# Substitutions in a minibinder against a YaiI/YqxD family protein

The binder covers a largely helical surface of the YaiI/YqxD family protein from Pseudoramibacter alactolyticus. Segments near the two ends of the target chain form this site, where hydrophobic side chains lie among polar and charged ones. The binder has 78 residues and meets it with two helices joined by a loop.

Target sequence: MKIILDVDTTPRAARNICDTIAQQFGLSLVSVSDIDRDAGDPRERTDRILAALTRNDIVVTDDYTLADRIYEHAMAAVSPKGFVFTAANMDELLYERYLKNKKAAEAPTPAPSKRGLARRARAEERAFTSLMLDLISPVSKEL

Starting binder: MSRRERRRLIKELEIYLEVLFALVKQFEALIEELERLEADSGSSDEEKTRLRDAAERTYIVMEVVEEKIRRLRRKLRR

A model of the two together, with the target as the first chain:
Amino acid sequence: MKIILDVDTTPRAARNICDTIAQQFGLSLVSVSDIDRDAGDPRERTDRILAALTRNDIVVTDDYTLADRIYEHAMAAVSPKGFVFTAANMDELLYERYLKNKKAAEAPTPAPSKRGLARRARAEERAFTSLMLDLISPVSKEL
Amino acid sequence: MSRRERRRLIKELEIYLEVLFALVKQFEALIEELERLEADSGSSDEEKTRLRDAAERTYIVMEVVEEKIRRLRRKLRR
């Protein structure tokens, strides 16, 4: 089992959580990025993930298009916001992203308060941590 | 609860306890290093920030592991 990180969409806080979990469970941590790409590998991060991925691996990404291409090939594809990409939610998530992008092009929304952002970020970090531990735990797998 | 399920929950509890104690040691090591760097006027602010961030995330993972331990212990009482 390894954890594959989409660095381009995974905040530093979630990466640090993954580093901690991978260290404690003896898991390999593989990072991919289109921004900081290895000069010797021309492939986009989605294709690099697909080439490295096994059905025992966890992928962490907040790119819904990438998640849609890979979630069926992984043990789980997980958002750093603390949810799993599944067949049950993928179409709705893609549609919600489409509507959000369309609305943002029409009129920007007011920024939330700095205090509200910090509280939401902490809740997401705890949810993500809990989800990752459930996926990694040998007892949560029926084997 | 079946005997097989109870044995599985006990194994999970043992794993999480080992992880928690290792996380406590890791957290203590990060705090000690951060205190050493803060006492050293020549240390970089970037290195101190990196250690603070790592310590905060280690503590978050500890809190979540503690919660899972509490839930497992509750299940095992039944």
């Amino acid at each position: 089992m390894k954890i594959i990180l989409d660095v381009d969409t995974t905040p530093r806080a979630a990466r640090n959580i993954c580093d901690t979990i991978a260290q404690q469970f003896g898991l390999s941590l593989v990072s991919v990025s289109d921004i900081d790409r290895d000069a010797g590998d021309p492939r986009e991060r989605t294709d690099r993930i697909l080439a490295a991925l096994t059905r025992n691996d966890i992928v962490v990404t907040d790119d819904y298009t990438l998640a849609d291409r890979i979630y069926e090939h992984a043990m789980a594809a997980v958002s750093p916001k603390g949810f799993v990409f599944t067949a049950a939610n993928m179409d709705e998530l893609l549609y919600e992203r489409y509507l959000k992008n369309k609305k943002a092009a029409e009129a920007p929304t007011p920024a939330p308060s700095k205090r509200g952002l910090a509280r939401r970020a902490r809740a997401e970090e705890r949810a993500f941590t809990s989800l990752m531990l459930d996926l990694i735990s040998p007892v949560s797998k029926e084997l | 609860m079946s005997r097989r399920e109870r044995r599985r929950l006990i194994k999970e509890l043992e794993i999480y306890l080992e992880v928690l104690f290792a996380l406590v040691k890791q957290f203590e090591a990060l705090i000690e290093e951060l205190e050493r760097l803060e006492a050293d006027s020549g240390s970089s602010d970037e290195e101190k920030t990196r250690l603070r961030d790592a310590a905060e995330r280690t503590y978050i993972v500890m809190e979540v592991v503690e919660e899972k331990i509490r839930r497992l212990r509750r299940k095992l009482r039944r």

All structures and outcomes here are computed, not measured, and real binding may differ. Each candidate is made from and compared with the parent, the best design up to that point. Substitutions are always in the binder, and target residues are identified as such.

## Ala54→Phe + Arg73→Lys

Both positions lie in helix 2, where Ala54 grazes target Asn16 and Arg73 makes no lasting contact. Computed binding goes up, and this candidate becomes the parent. Phe54 rests against target Asn16 and Asp19, while Lys73 stays off the interface. The ring probably helps by covering surface that a methyl group cannot reach, although neither substitution is tested alone.

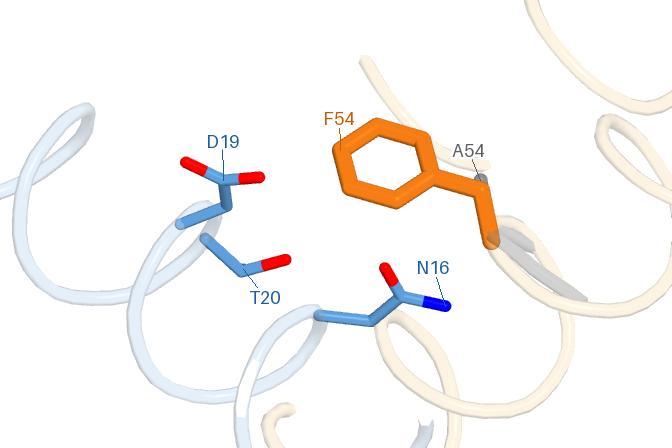
Ala54→Phe beside target Asn16, Asp19 and Thr20, with the old side chain gray, the new one orange and target residues blue. In every panel, a dashed line is a polar contact in that particular model; some don't hold up in repeat predictions, and the text doesn't count them.

## Tyr16→Gln + Ala22→Leu + Arg57→Lys

In helix 1, Tyr16 lies against target Leu133 and Ala22 brushes target Gln24. In helix 2, Arg57 contacts target Ala13, Asn16 and Ile17 and forms a salt bridge with target Glu125. The candidate is a far poorer predicted binder and is dropped. It has no reliable placement on the target, so contacts cannot show which substitution is responsible.

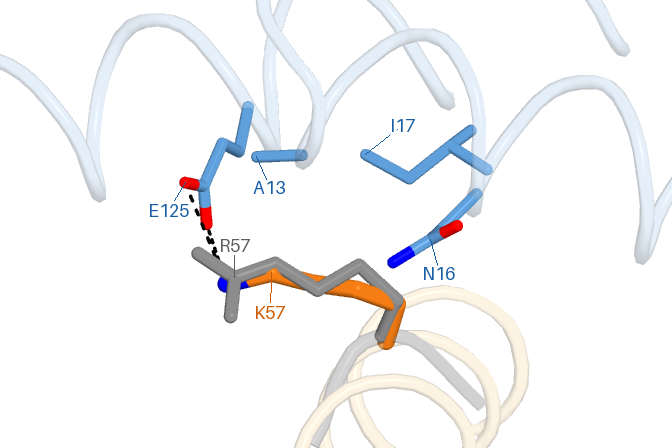
Arg57→Lys with target Ala13, Asn16, Ile17 and Glu125.

## Glu12→Trp + Ile60→Tyr + Val61→His

Glu12, in helix 1, hydrogen-bonds to target Ser137 and touches target Val139. In helix 2, Ile60 meets target Arg122, Glu125 and Arg126, and Val61 sits among target Ile17, Thr20 and Thr129. The combination is expected to reduce affinity sharply, so the parent stays. No dependable binding arrangement emerges. Rings may be too bulky for the closely packed positions 60 and 61, though the tryptophan could also contribute.

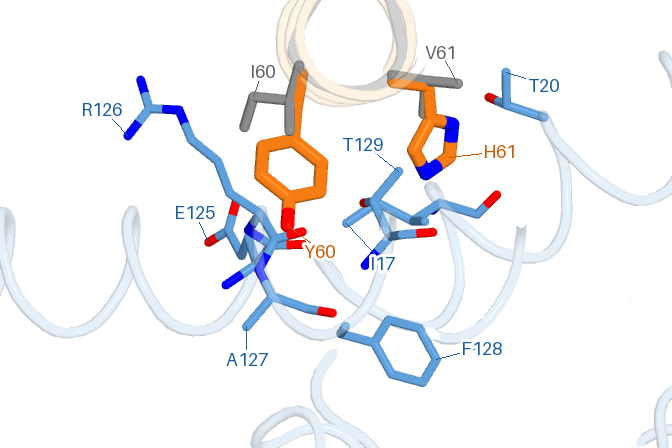
Val61→His and Ile60→Tyr laid onto the parent's pose, near target Ile17, Thr20, Glu125, Arg126 and Thr129.

## Glu12→Ser

Here Glu12, with its contacts to target Ser137 and Val139, changes alone. Computed binding is about the same, and the parent is retained. Ser12 still touches target Val139, and binder Tyr16 now hydrogen-bonds to target Ser137, which may make up for the bond that is lost.

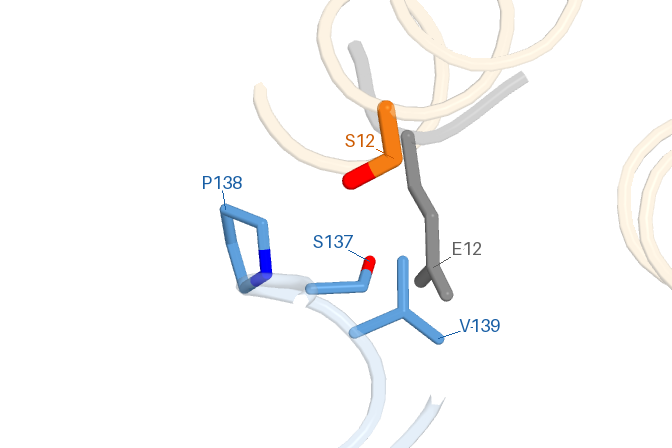
Glu12→Ser with target Ser137, Pro138 and Val139.

## Gln26→Ser

Gln26, in helix 1, forms a hydrogen bond with target Gln24. Serine leaves predicted affinity essentially unchanged and is not adopted. The shorter side chain only skims target Gln24, suggesting that the bond adds little, as is common for polar groups that can bond to water instead.

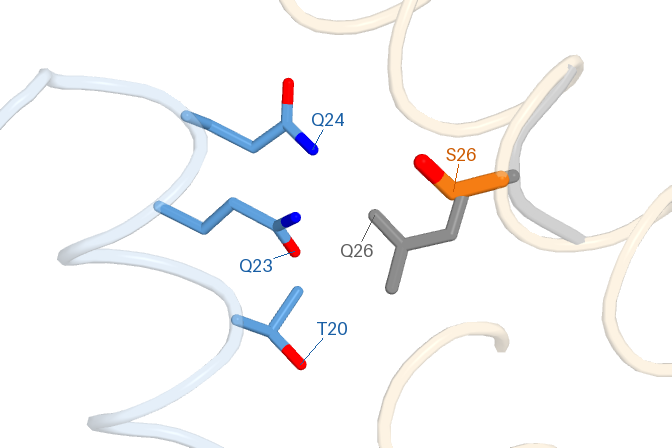
Gln26→Ser with target Thr20, Gln23 and Gln24.

## Ile60→Asn + Val64→Ala

Ile60 lies along target Arg122, Glu125 and Arg126. One helical turn away, Val64 contacts target Arg126, Thr129, Ser130 and Leu133. Computed binding goes down steeply, and the pair is discarded. The binder can no longer be positioned with confidence. Making one side chain polar and shortening the other plausibly removes much of the hydrophobic packing on helix 2.

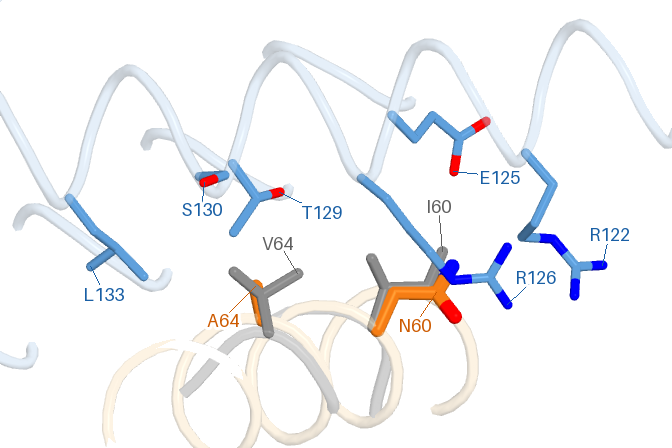
Val64→Ala and Ile60→Asn laid onto the parent's pose, near target Arg122, Glu125, Arg126, Thr129, Ser130 and Leu133.

## Arg8→Glu + Tyr16→Phe + Lys68→Ile

In helix 1, Arg8 touches target Val139 and Tyr16 touches target Leu133. Lys68, in helix 2, hydrogen-bonds to the side chain and backbone of target Ser130, leans on target Leu133 and pairs with target Asp134. The set is predicted to impair binding severely and is not kept.

The binder adopts a different pose, with Glu8 making no stable contact, Phe16 grazing target Gln24 and Ile68 against target Phe25 and Leu133. The lysine's polar bonds may help hold the parent in register, but their loss is not tested separately.

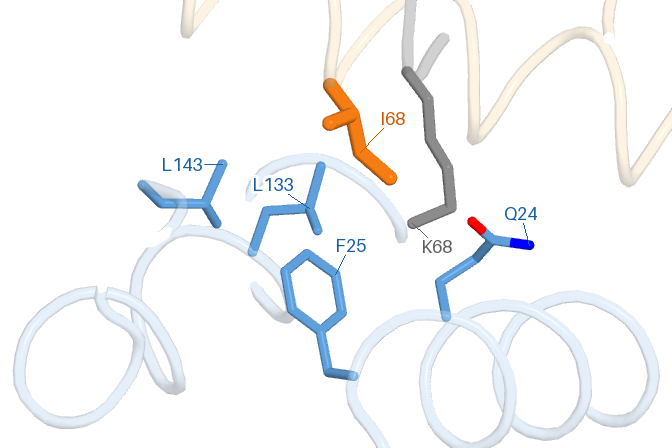
Lys68→Ile, with the parent laid onto the new pose, near target Gln24, Phe25, Leu133 and Leu143.

## Arg57→Ser

Arg57 spans target Ala13, Asn16 and Ile17 and makes a salt bridge to target Glu125. Serine is expected to enhance affinity, and the candidate becomes the parent.

Ser57 hydrogen-bonds to the backbone of target Ala13 and still contacts target Asn16. Elsewhere, binder Asp53 gains packing against target Arg12, while binder Lys68 loses its bond to the backbone of target Ser130. A small, neutral residue may let helix 2 settle more comfortably. It also removes a positive charge that, in the starting design, lies close to target Arg122. These benefits appear to outweigh the salt bridge.

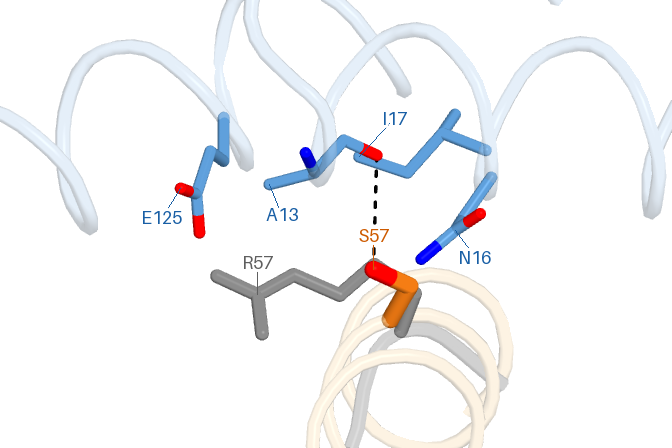
Arg57→Ser with target Ala13, Asn16, Ile17 and Glu125.

## Tyr16→Met

In this parent, Tyr16 has only light contact with target Leu133 and Ser137. With methionine, computed binding goes down, so tyrosine stays. Met16 just reaches target Phe25. The tyrosine may cover this patch better than a flexible chain does, but such faint contacts do not fully explain the result.

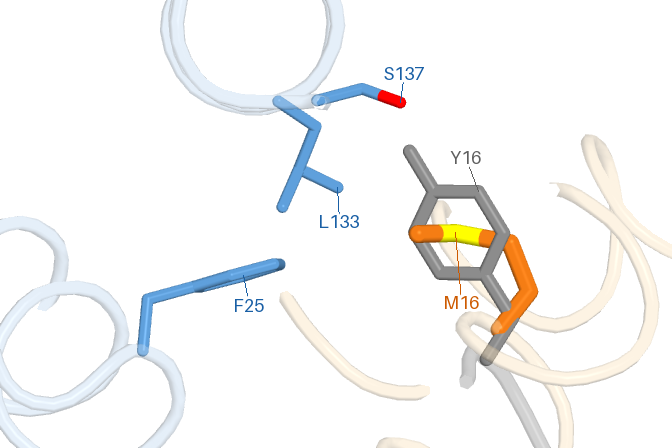
Tyr16→Met with target Phe25, Leu133 and Ser137.

## Ile15→Leu + Gln26→Tyr + Val64→Ile

Ile15, in helix 1, brushes target Phe25, and Gln26 hydrogen-bonds to target Gln24. Val64 rests on target Arg126, Thr129 and Ser130. The result is a poorer predicted binder, which is set aside.

Leu15 now lies against target Phe25, Tyr26 trades the hydrogen bond for contact with target Gln23, and Ile64 extends to target Leu133. Binder Thr58 gains a hydrogen bond to target Thr20, binder Val61 reaches target Ile21, and binder Glu67 pairs with target Arg126. These gains leave the decline unexplained, and show that added contacts need not mean a better fit.

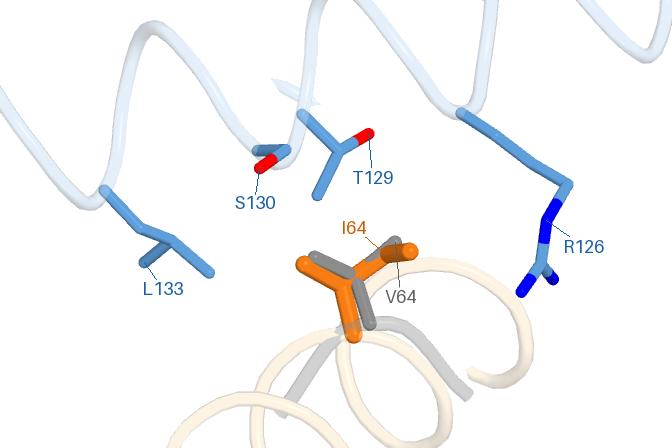
Val64→Ile with target Arg126, Thr129, Ser130 and Leu133.

## Glu12→Asp + Asp53→Asn + Val64→Thr

Glu12 touches target Val139. In helix 2, Asp53 forms a salt bridge with target Arg12, and Val64 contacts target Arg126, Thr129 and Ser130. Together the substitutions are expected to reduce affinity greatly, and the parent stands.

Asp12 skims target Ser137, and Asn53 loses the salt bridge and merely brushes target Asn16. Thr64 meets target Thr129, Ser130 and Leu133, while binder Tyr16 gains contact with target Phe25. The missing charge at 53 and the hydroxyl in a packed site at 64 are both plausible causes.

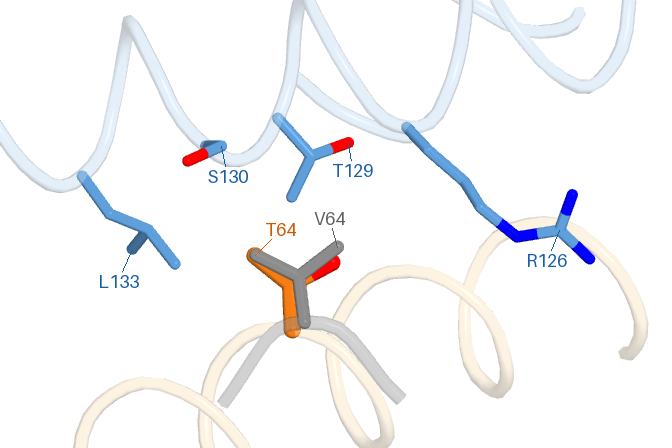
Val64→Thr with target Arg126, Thr129, Ser130 and Leu133.

## Thr49→Gln

Thr49, in helix 2, makes marginal contact with target Arg12. Predicted binding holds level, and the parent is unchanged. Gln49 has no persistent partner, which suggests a peripheral position. A salt bridge appears between binder Glu56 and target Arg122 without evident benefit.

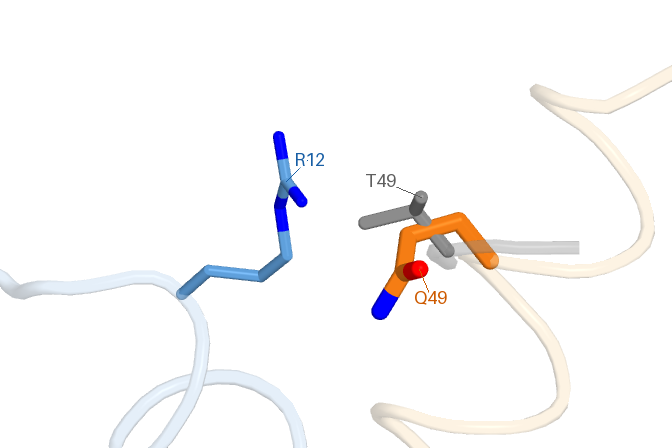
Thr49→Gln with target Arg12.

## Glu12→Leu + Gln26→Glu + Arg50→Glu

Glu12 contacts target Val139, Gln26 bonds to target Gln24, and Arg50, in helix 2, grazes target Arg12. Expected affinity hardly moves, so none of these is carried forward. Leu12 lightly touches target Ser137 and Val139, Glu26 brushes target Gln23, and Glu50 forms a salt bridge with target Arg12. The new pair may offset looser helix 1 contacts, or all three changes may matter little.

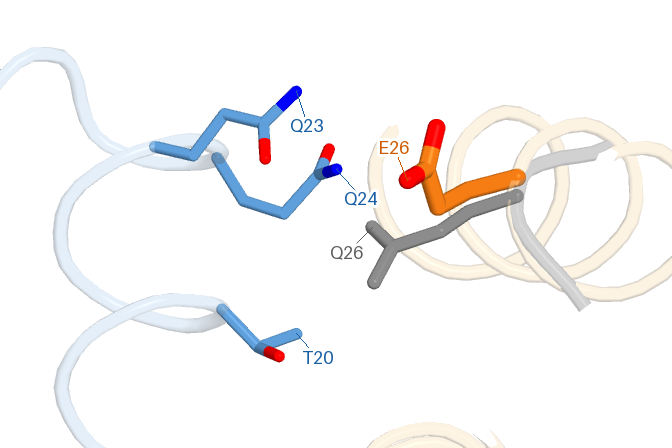
Gln26→Glu with target Thr20, Gln23 and Gln24.

## Arg8→Glu + Glu56→Lys

Arg8 lies against target Val139, whereas Glu56, in helix 2, has no stable partner in the parent. The two charge reversals give a comparable predicted binder and are not kept. Glu8 retains slight contact with target Val139, and Lys56 has no lasting one. Neither charge seems critical, so Arg8→Glu is unlikely to explain by itself the earlier loss with Tyr16→Phe + Lys68→Ile.

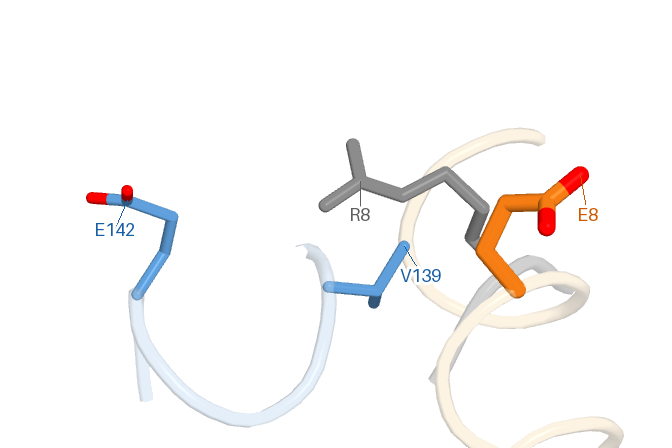
Arg8→Glu with target Val139 and Glu142.

## Ala22→Gly + Thr49→Gln + Ile60→Leu

Ala22 skims target Gln24, Thr49 just reaches target Arg12, and Ile60 rests on target Glu125 and Arg126. This combination is predicted to improve binding and becomes the parent.

Leu60 spreads across target Arg122, Glu125, Arg126 and Thr129. Gly22 keeps faint contact with target Gln24, Gln49 sits off the interface, and binder Ser57 loses its bond to the backbone of target Ala13. Leucine's branching may better match the carbon-rich stems of the target side chains. Thr49→Gln is neutral alone, but a contribution from Gly22 cannot be excluded.

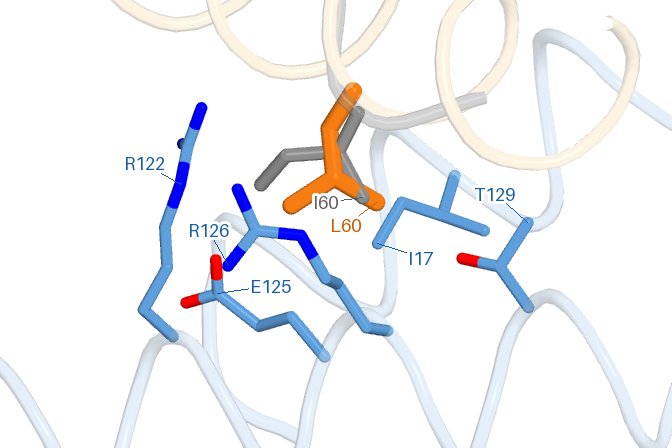
Ile60→Leu with target Ile17, Arg122, Glu125, Arg126 and Thr129.

## Glu5→Phe + Gly42→Arg + Arg50→Ala

Glu5 in helix 1 and Gly42 in the loop make no sustained contact, and Arg50 brushes target Arg12. Computed binding stays about where it is, and the parent is retained. Phe5 and Arg42 remain unengaged and Ala50 only grazes target Arg12, so these positions probably lie too far out to matter much.

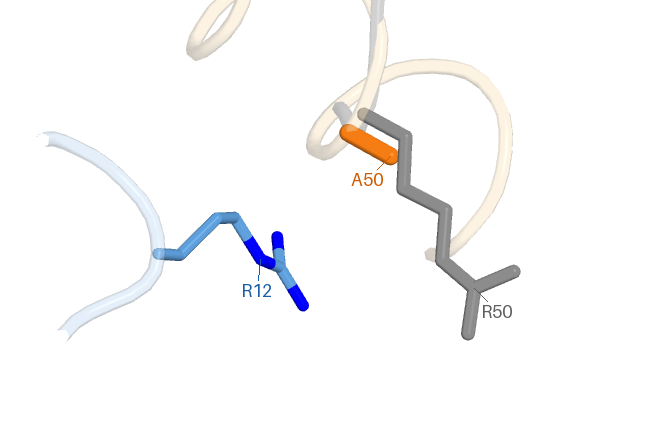
Arg50→Ala with target Arg12.

## Final design and what the predictions favor

The best design overall carries Ala22→Gly + Thr49→Gln + Ala54→Phe + Arg57→Ser + Ile60→Leu + Arg73→Lys. It is a far better predicted binder than the starting design, and its interface is modelled with confidence.

Final binder: MSRRERRRLIKELEIYLEVLFGLVKQFEALIEELERLEADSGSSDEEKQRLRDFAESTYLVMEVVEEKIRRLKRKLRR

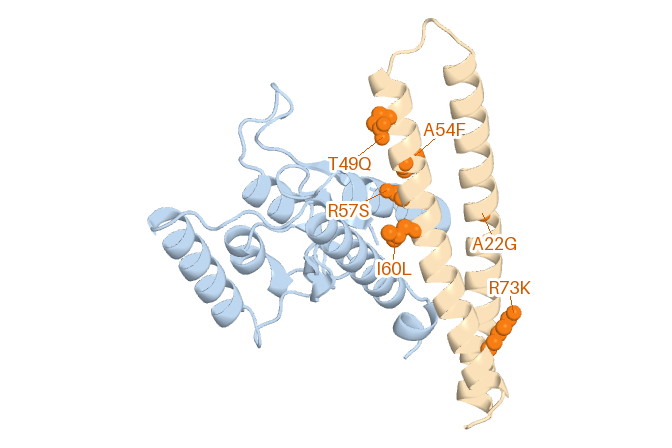
The final complex, with the target pale blue, the binder pale orange and side chains that differ from the start as orange spheres.

The predictions favor an aliphatic ridge on binder helix 2, with Leu60, Val61 and Val64 covering target Ile17, Thr20 and the helix face from target Arg122 to Ser130. Beside it, they favor a small serine over arginine at binder position 57 and, less certainly, an aromatic ring at 54 over target Asn16 and Asp19. Complementary charges border this ridge: binder Asp53 lies against target Arg12, binder Glu63 pairs with target Arg122 and Arg126, and binder Lys68 bonds to target Ser130 and Asp134.

On binder helix 1, tyrosine is preferred to methionine at 16, next to target Leu133. Binder Val19 and Leu23 cover target Phe25 and Gln24, respectively, although no alternatives are tested. Binder positions 8, 12 and 26 tolerate some variation, as do the outlying 5, 42, 49, 50 and 56.

The predictions argue against rings at binder positions 60 and 61, a polar residue at 60, a smaller, larger or polar replacement for Val64, and removal of the charges at 53 and 68. Each of these cautions comes from combined substitutions, so they are firmest as a pattern: the modelled target prefers a closely fitted nonpolar ridge with matching charges at its edges.